Interviewer: The target is ClpS, the ATP-dependent Clp protease adapter protein, from Verrucomicrobiota: MAVAQLTSPEVVKEESVEDKVKEAFDQLWGVIVWNDPINLMSYVVYVFQRVLKMSKQDATRHMLEVHNKGKSMVAKETKEKAELLVHQLQGFGLQATMEKT

The starting binder is this nanobody: EVQLVESGGGVVQPGGSLRLSCAASGFTFSDSIMYWYRQAAGIERELIASIDEEGSTWYADSVKGRFTISRDNSENTMYLQMNSLRAEDTGLYYCVKVDDDDDALFWFDDNIHWGQGTLVTVSS

Predicted starting complex, target first:
């Protein structure tokens, strides 16, 4: 009994541009900073301003949310940008993660 | 010593208005970002509005379009104009100042200053 060979032409199903655009929008990721009692609040504000380009007002608001609620979502970005931000925040000593929104 | 004294709370019907005041002393008010928090019974404190030293404002979605924060640097006073009040706005309203200079570098966790709060009751 001969084993059938895969000789049929492979039809590569091309995703539409519209499908790829929808997938990109559906893949936004939230960048989460978690409470860390070791870090000073003024340092957290500084890092948010430097890494996330927040105003002092916005950075302080997120810092207060981290302090009072244990975490804050500080950015919503594509996966690649969120990964970069998480690595930058971690490089400054903050506890940062990302999650799909 | 930082002191924050809220006033203007009271009982009001749904759809009504109140204006809260926060009298500040013990720091340079005109250089400070000021915040309003509120707390309903059994719920975590909610940051609802802030105003920076240049007058730029931020609002939580729960109050945007109904509440207006303002400041009068000549009187060292922050205000919260609350319009179209709802039952869910009932709670204790606090003004808040966060130290953000060299004084805060070593003791920042102790440098969030809260007023005593003023009670707002929206009768249903």
């Amino acid at each position: 009994m001969a084993v059938a060979q895969l000789t049929s032409p492979e039809v590569v199903k091309e995703e539409s541009v519209e499908d790829k655009v929808k997938e990109a929008f559906d893949q936004l990721w939230g960048v989460i900073v978690w409470n860390d009692p070791i870090n000073l609040m003024s340092y957290v504000v500084y890092v948010f301003q430097r890494v996330l380009k927040m105003s002092k007002q916005d950075a302080t608001r997120h810092m207060l949310e981290v302090h009072n609620k244990g975490k804050s979502m500080v950015a919503k970005e594509t996966k690649e940008k969120a990964e970069l931000l998480v690595h930058q925040l971690q490089g400054f000593g903050l506890q940062a993660t990302m999650e799909k929104t | 010593e930082v002191q924050l004294v809220e006033s203007g709370g009271g009982v009001v019907q749904p759809g009504g208005s109140l204006r809260l005041s926060c009298a500040a002393s013990g720091f340079t008010f005109s250089d400070s970002i000021m915040y309003w928090y509120r707390q309903a019974a059994g719920i975590e404190r909610e940051l609802i509005a802030s105003i920076d030293e240049e007058g730029s404002t931020w609002y939580a979605d729960s109050v945007k379009g109904r509440f207006t924060i303002s400041r009068d640097n000549s009187e060292n006073t922050m205000y919260l104009q609350m319009n179209s009040l709802r039952a869910e706005d009932t709670g204790l309203y606090y003004c808040v100042k966060v130290d953000d200079d060299d004084d805060a570098l070593f003791w920042f966790d102790d440098n969030i200053h809260w007023g005593q709060g003023t009670l707002v009751t929206v009768s249903s």

Designer: Every structure and binding outcome here is predicted rather than measured.

Interviewer: The first candidate changes the binder's CDR3 with D103F, F106W, W107S and F108Y. D103 and W107 have no steady partner, F106 grazes target L40, and F108 rests on target M41 and M63. What happens?

Designer: Predicted affinity increases greatly, making this the current lead. W106 nestles among target W34, N35, D36, N39, M41, V44, M63 and V66, hydrogen bonding to N35 and D36 and, through its backbone, to N39 and H67. Binder F103 meets target L40, L105 meets target I38, and A104 bonds backbone to backbone with target M41, while S107 and Y108 touch only lightly. Tryptophan filling a pocket is the likely reason, though four simultaneous changes prevent assigning credit.

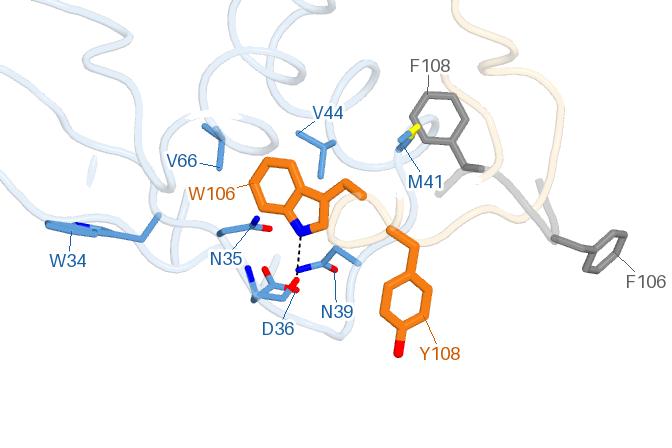
F106W and F108Y near target N35, D36 and M41, with the old binder overlaid on the new pose, old side chains gray, new ones orange and target residues blue. Only one of the repeated predictions is pictured each time, with dashes for its possible hydrogen bonds; only those that persist from model to model count as bonds in the text.

Interviewer: Binder S50, in CDR2, hydrogen bonds to target Q57. What about S50K?

Designer: It is expected to be a far weaker binder, with no reliable placement on the target. Long, charged lysine probably cannot fit where serine does.

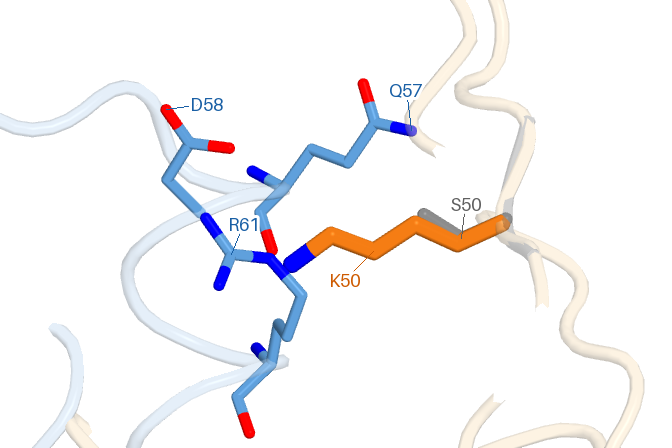
S50K overlaid on the earlier pose, beside target Q57, D58 and R61.

Interviewer: Next come W58E, D100H, D102L and S107F. W58 lies against target R61, D100 forms a salt bridge with target K56, D102 brushes target S42, and S107 skims the target's N35 to P37 loop and H67.

Designer: Predicted affinity decreases sharply, and no convincing complex forms. Losing the tryptophan against arginine may contribute, but no change is isolated.

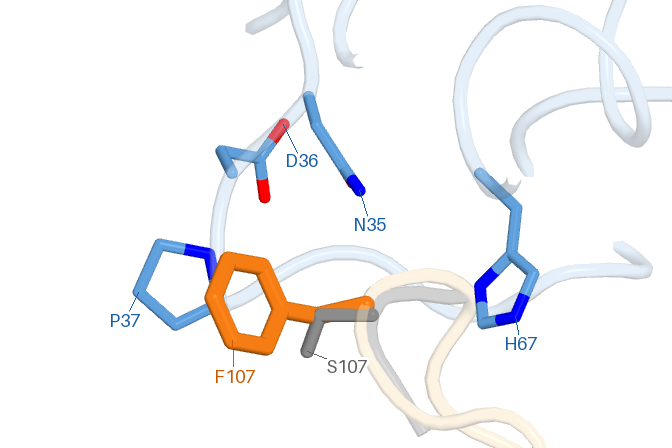
S107F with target N35, D36, P37 and H67.

Interviewer: And I33P, I51L, D52G and F103L? I33, in CDR1, contacts target K56 and Q57. D52 leans on that glutamine, I51 just reaches it, and F103 covers target L40.

Designer: Together they are predicted to be very harmful. P33 loses steady contact and the other three only graze their partners, although binder S56 gains a hydrogen bond to target Q57. Thinner packing is a plausible cause.

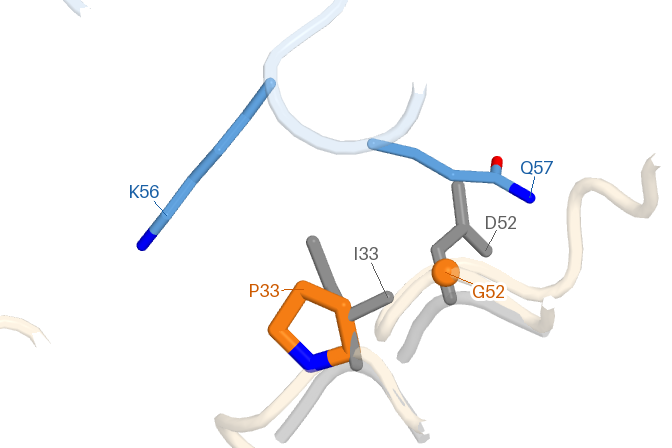
I33P and D52G beside target K56 and Q57.

Interviewer: What if I51T accompanies W58D, altering CDR2's light touch on target Q57 and its packing against target R61?

Designer: Expect a much weaker binder. T51 still grazes target Q57, but the new aspartate sits near the target's own D58, suggesting charge repulsion. Hydrogen bonds from binder Y37 to target N68 and binder S56 to target Q57 disappear, while binder E53 gains a salt bridge to target K56.

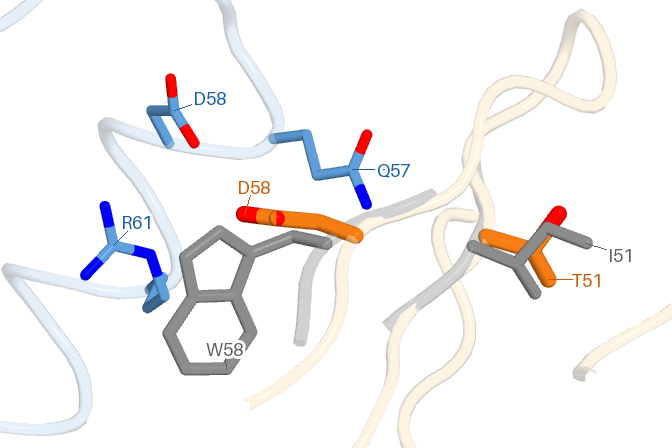
W58D and I51T with target Q57, D58 and R61.

Interviewer: Consider D52Y, W58Q, V98M and Y108Q. D52 and W58 meet target Q57 and R61, V98 sits on target T60 and L64, and Y108 brushes target M41 and H67.

Designer: Predicted affinity decreases steeply, leaving no trustworthy pose. Crowding by tyrosine or methionine is possible, as is the cost of removing W58.

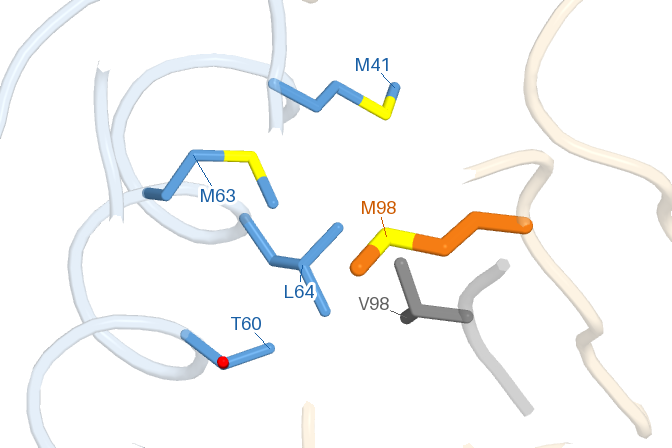
V98M among target M41, T60, M63 and L64.

Interviewer: How about S50Y with I112Y? S50 bonds to target Q57, and I112, in CDR3, nestles against target M41, L64 and H67.

Designer: The pair is predicted to be very harmful, and the binder cannot be placed confidently. Either site may lack room for a ring.

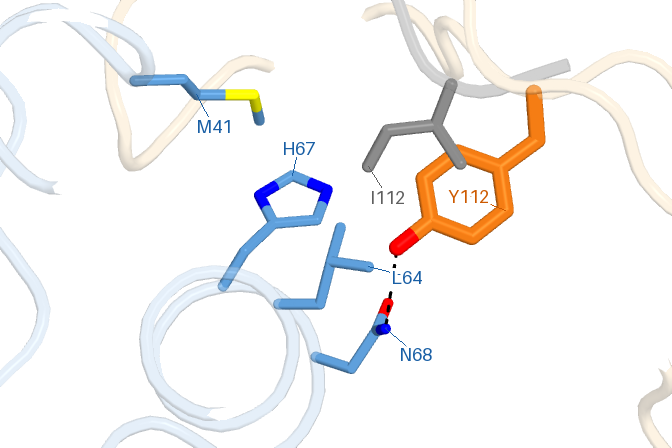
I112Y with target M41, L64, H67 and N68.

Interviewer: Now D99S and N111G, both in CDR3. D99 has no steady target contact, and N111 only skims target M41.

Designer: This is expected to be a stronger binder and becomes the current lead. Neither position gains contacts. Elsewhere, binder V98 reaches target M63 and D102 makes a backbone hydrogen bond to target S42, while D100 loses target K56 and L105 loses target I38. The loop may settle differently, but the contacts offer no clear explanation.

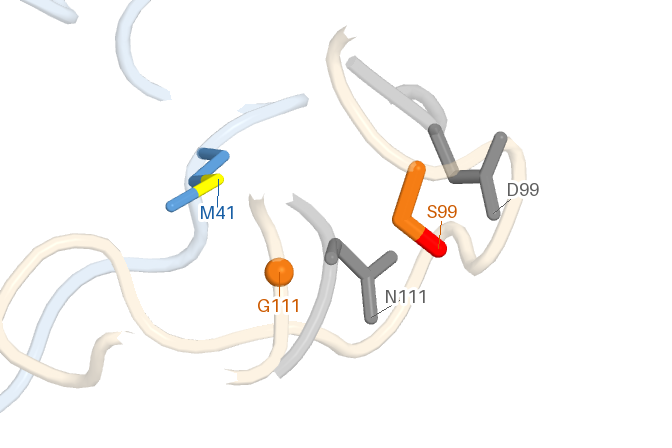
N111G and D99S, shown with target M41.

Interviewer: What follows from W106F, S107W, Y108P and G111P? W106 fills the target's pocket, while the others lightly touch its surroundings.

Designer: Predicted affinity decreases greatly, and the pose shifts. F106 and P108 merely brush target L40, W107 has no steady partner, and P111 rests on target M41. The backbone bonds to target M41 and S42 vanish. Two prolines may distort the loop, though their effect is not isolated.

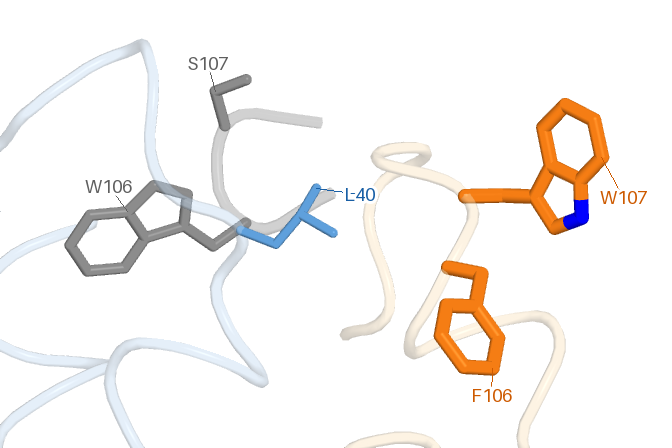
W106F and S107W near target L40, with the old binder overlaid on the new pose.

Interviewer: Take I33H, V98S, W106M and D109T. Besides W106's pocket, these involve I33 against target K56 and Q57, V98 against target M63 and L64, and D109's hydrogen bond to target H67.

Designer: The candidate is expected to be a far weaker binder, with no dependable pose. Disturbing several contact patches at once probably removes too much support.

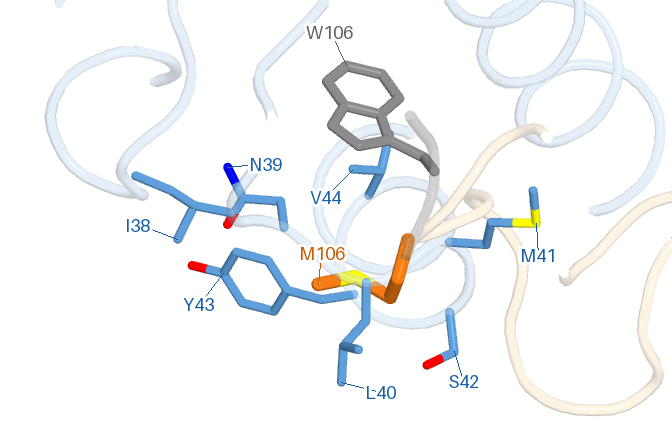
W106M overlaid on the earlier pose, with target I38 through V44.

Interviewer: And Y35A, I51T, D102G and I112L? Y35, in CDR1, lies across target T60, R61 and L64. I51 grazes target Q57, D102 bonds to target S42, and I112 contacts target M41, L64 and H67.

Designer: That combination is predicted to be very harmful. No credible complex emerges, so contacts cannot show which change is responsible.

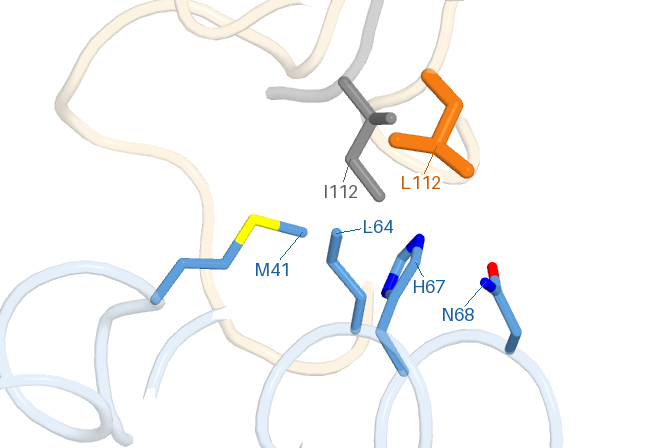
I112L beside target M41, L64, H67 and N68.

Interviewer: What does I112S do alone, at that same patch on the target?

Designer: Predicted affinity decreases sharply. Serine makes no steady contact, and binder V98 loses target M63. This hydrophobic patch seems to need a nonpolar side chain large enough to reach it.

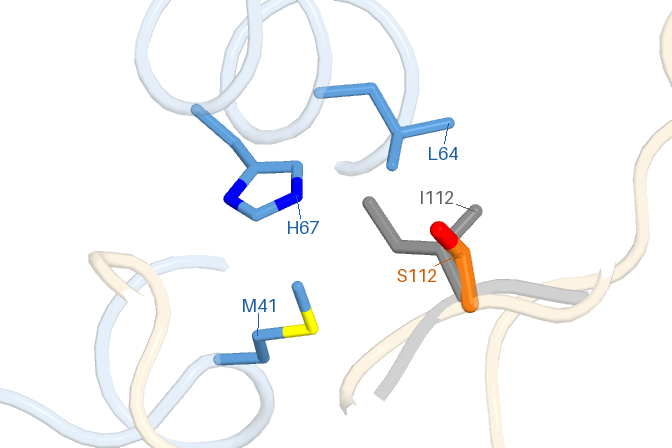
I112S with target M41, L64 and H67.

Interviewer: And Y35V alone, replacing the ring over target T60, R61 and L64?

Designer: It is predicted to be harmless but no better, so the current lead stays. V35 only grazes target L64, while binder framework residue L47 now presses against that leucine, perhaps compensating.

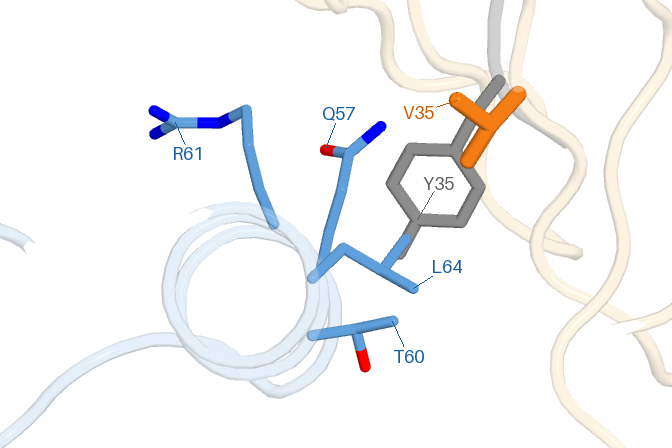
Y35V with target Q57, T60, R61 and L64.

Interviewer: Binder A104, in CDR3, shares a backbone hydrogen bond with target M41. How does A104I fare?

Designer: The change is predicted to be helpful and joins the current lead. The bond persists, while binder D102 gains packing against target S42, and binder L105 against target I38 and N39. Isoleucine may help seat its neighbours, since it adds no contact itself.

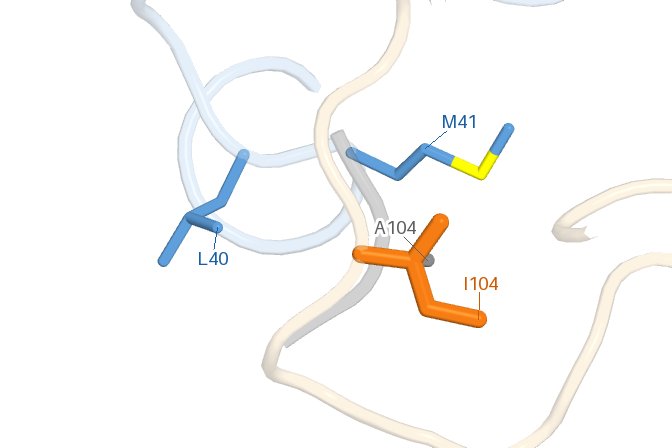
A104I beside target L40 and M41.

Interviewer: What about W106F by itself? The tryptophan occupies the pocket and hydrogen bonds to target N35 and D36.

Designer: Predicted affinity decreases. Phenylalanine keeps most of the packing and the backbone bonds, but loses contact with target W34 and the hydrogen bonds to target N35 and D36. Binder E44 also leaves target K69. Tryptophan's larger ring and its NH donor probably both matter.

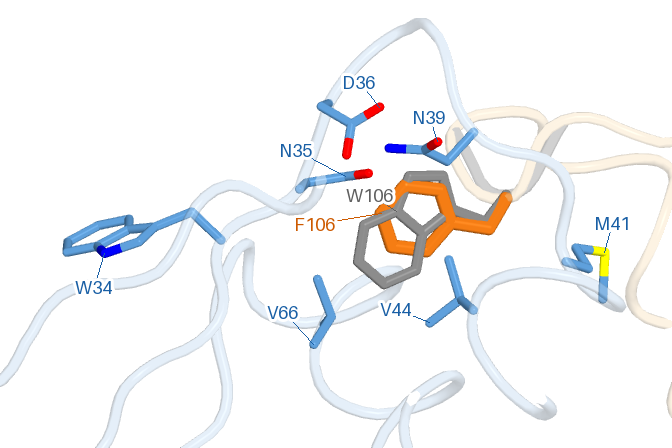
W106F among target W34, N35, D36, M41 and V66.

Interviewer: And I104V, at the residue whose backbone pairs with target M41?

Designer: Predicted affinity is about unchanged, and the current lead keeps isoleucine. The backbone bond survives, though packing elsewhere on target S42, M63 and K69 is lost. Valine, also beta-branched, may support a similar loop shape.

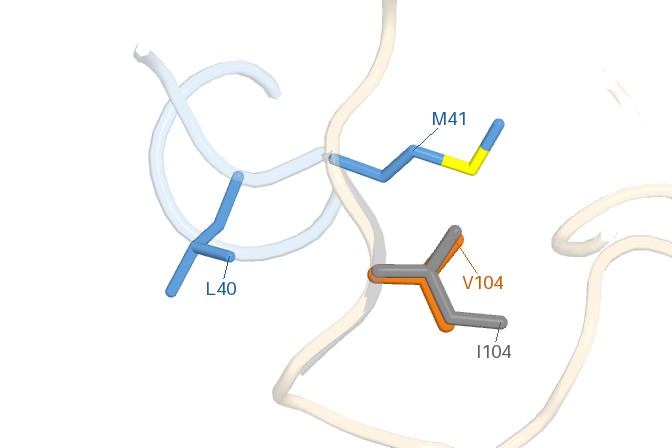
I104V beside target L40 and M41.

Interviewer: How about W106R with S107Y, replacing the pocket's occupant and the serine skimming its rim?

Designer: This is expected to be a much weaker binder. R106 contacts only target D36 and P37, Y107 rests on that proline, and binder D102 loses target S42. Charged arginine probably suits the partly hydrophobic pocket poorly, though tyrosine may contribute.

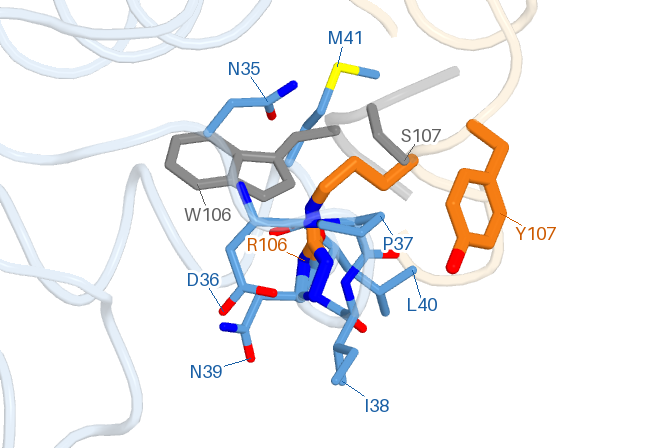
W106R and S107Y along target N35 through M41.

Interviewer: Which design comes out best overall?

Designer: The one carrying D99S, D103F, A104I, F106W, W107S, F108Y and N111G. Its interface is confidently modelled, and its predicted affinity is far above the start's: EVQLVESGGGVVQPGGSLRLSCAASGFTFSDSIMYWYRQAAGIERELIASIDEEGSTWYADSVKGRFTISRDNSENTMYLQMNSLRAEDTGLYYCVKVSDDDFILWSYDDGIHWGQGTLVTVSS

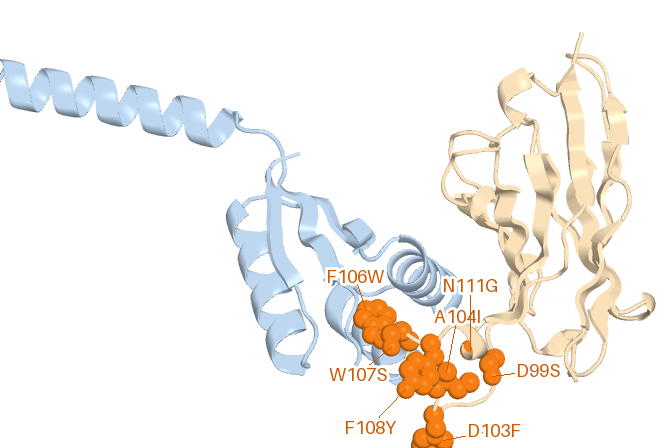
The final complex, with the target pale blue, the binder pale orange and side chains that differ from the start as orange spheres.

Interviewer: So what does this target want from a binder?

Designer: The predictions favor tryptophan at binder position 106, combining hydrophobic packing with hydrogen bonds to target N35 and D36. They favor a CDR3 backbone that bonds to target N39, M41 and S42, with isoleucine or valine at 104. Isoleucine suits 112, against target L64 and H67, and small, polar serine suits 50, beside target Q57. Keeping binder W58 against target R61 and I33 against target K56 also looks useful, though that rests on combined changes, whereas position 35 tolerates valine. They disfavor bulk at 50, serine at 112, negative charge at 58 and replacing the tryptophan at 106.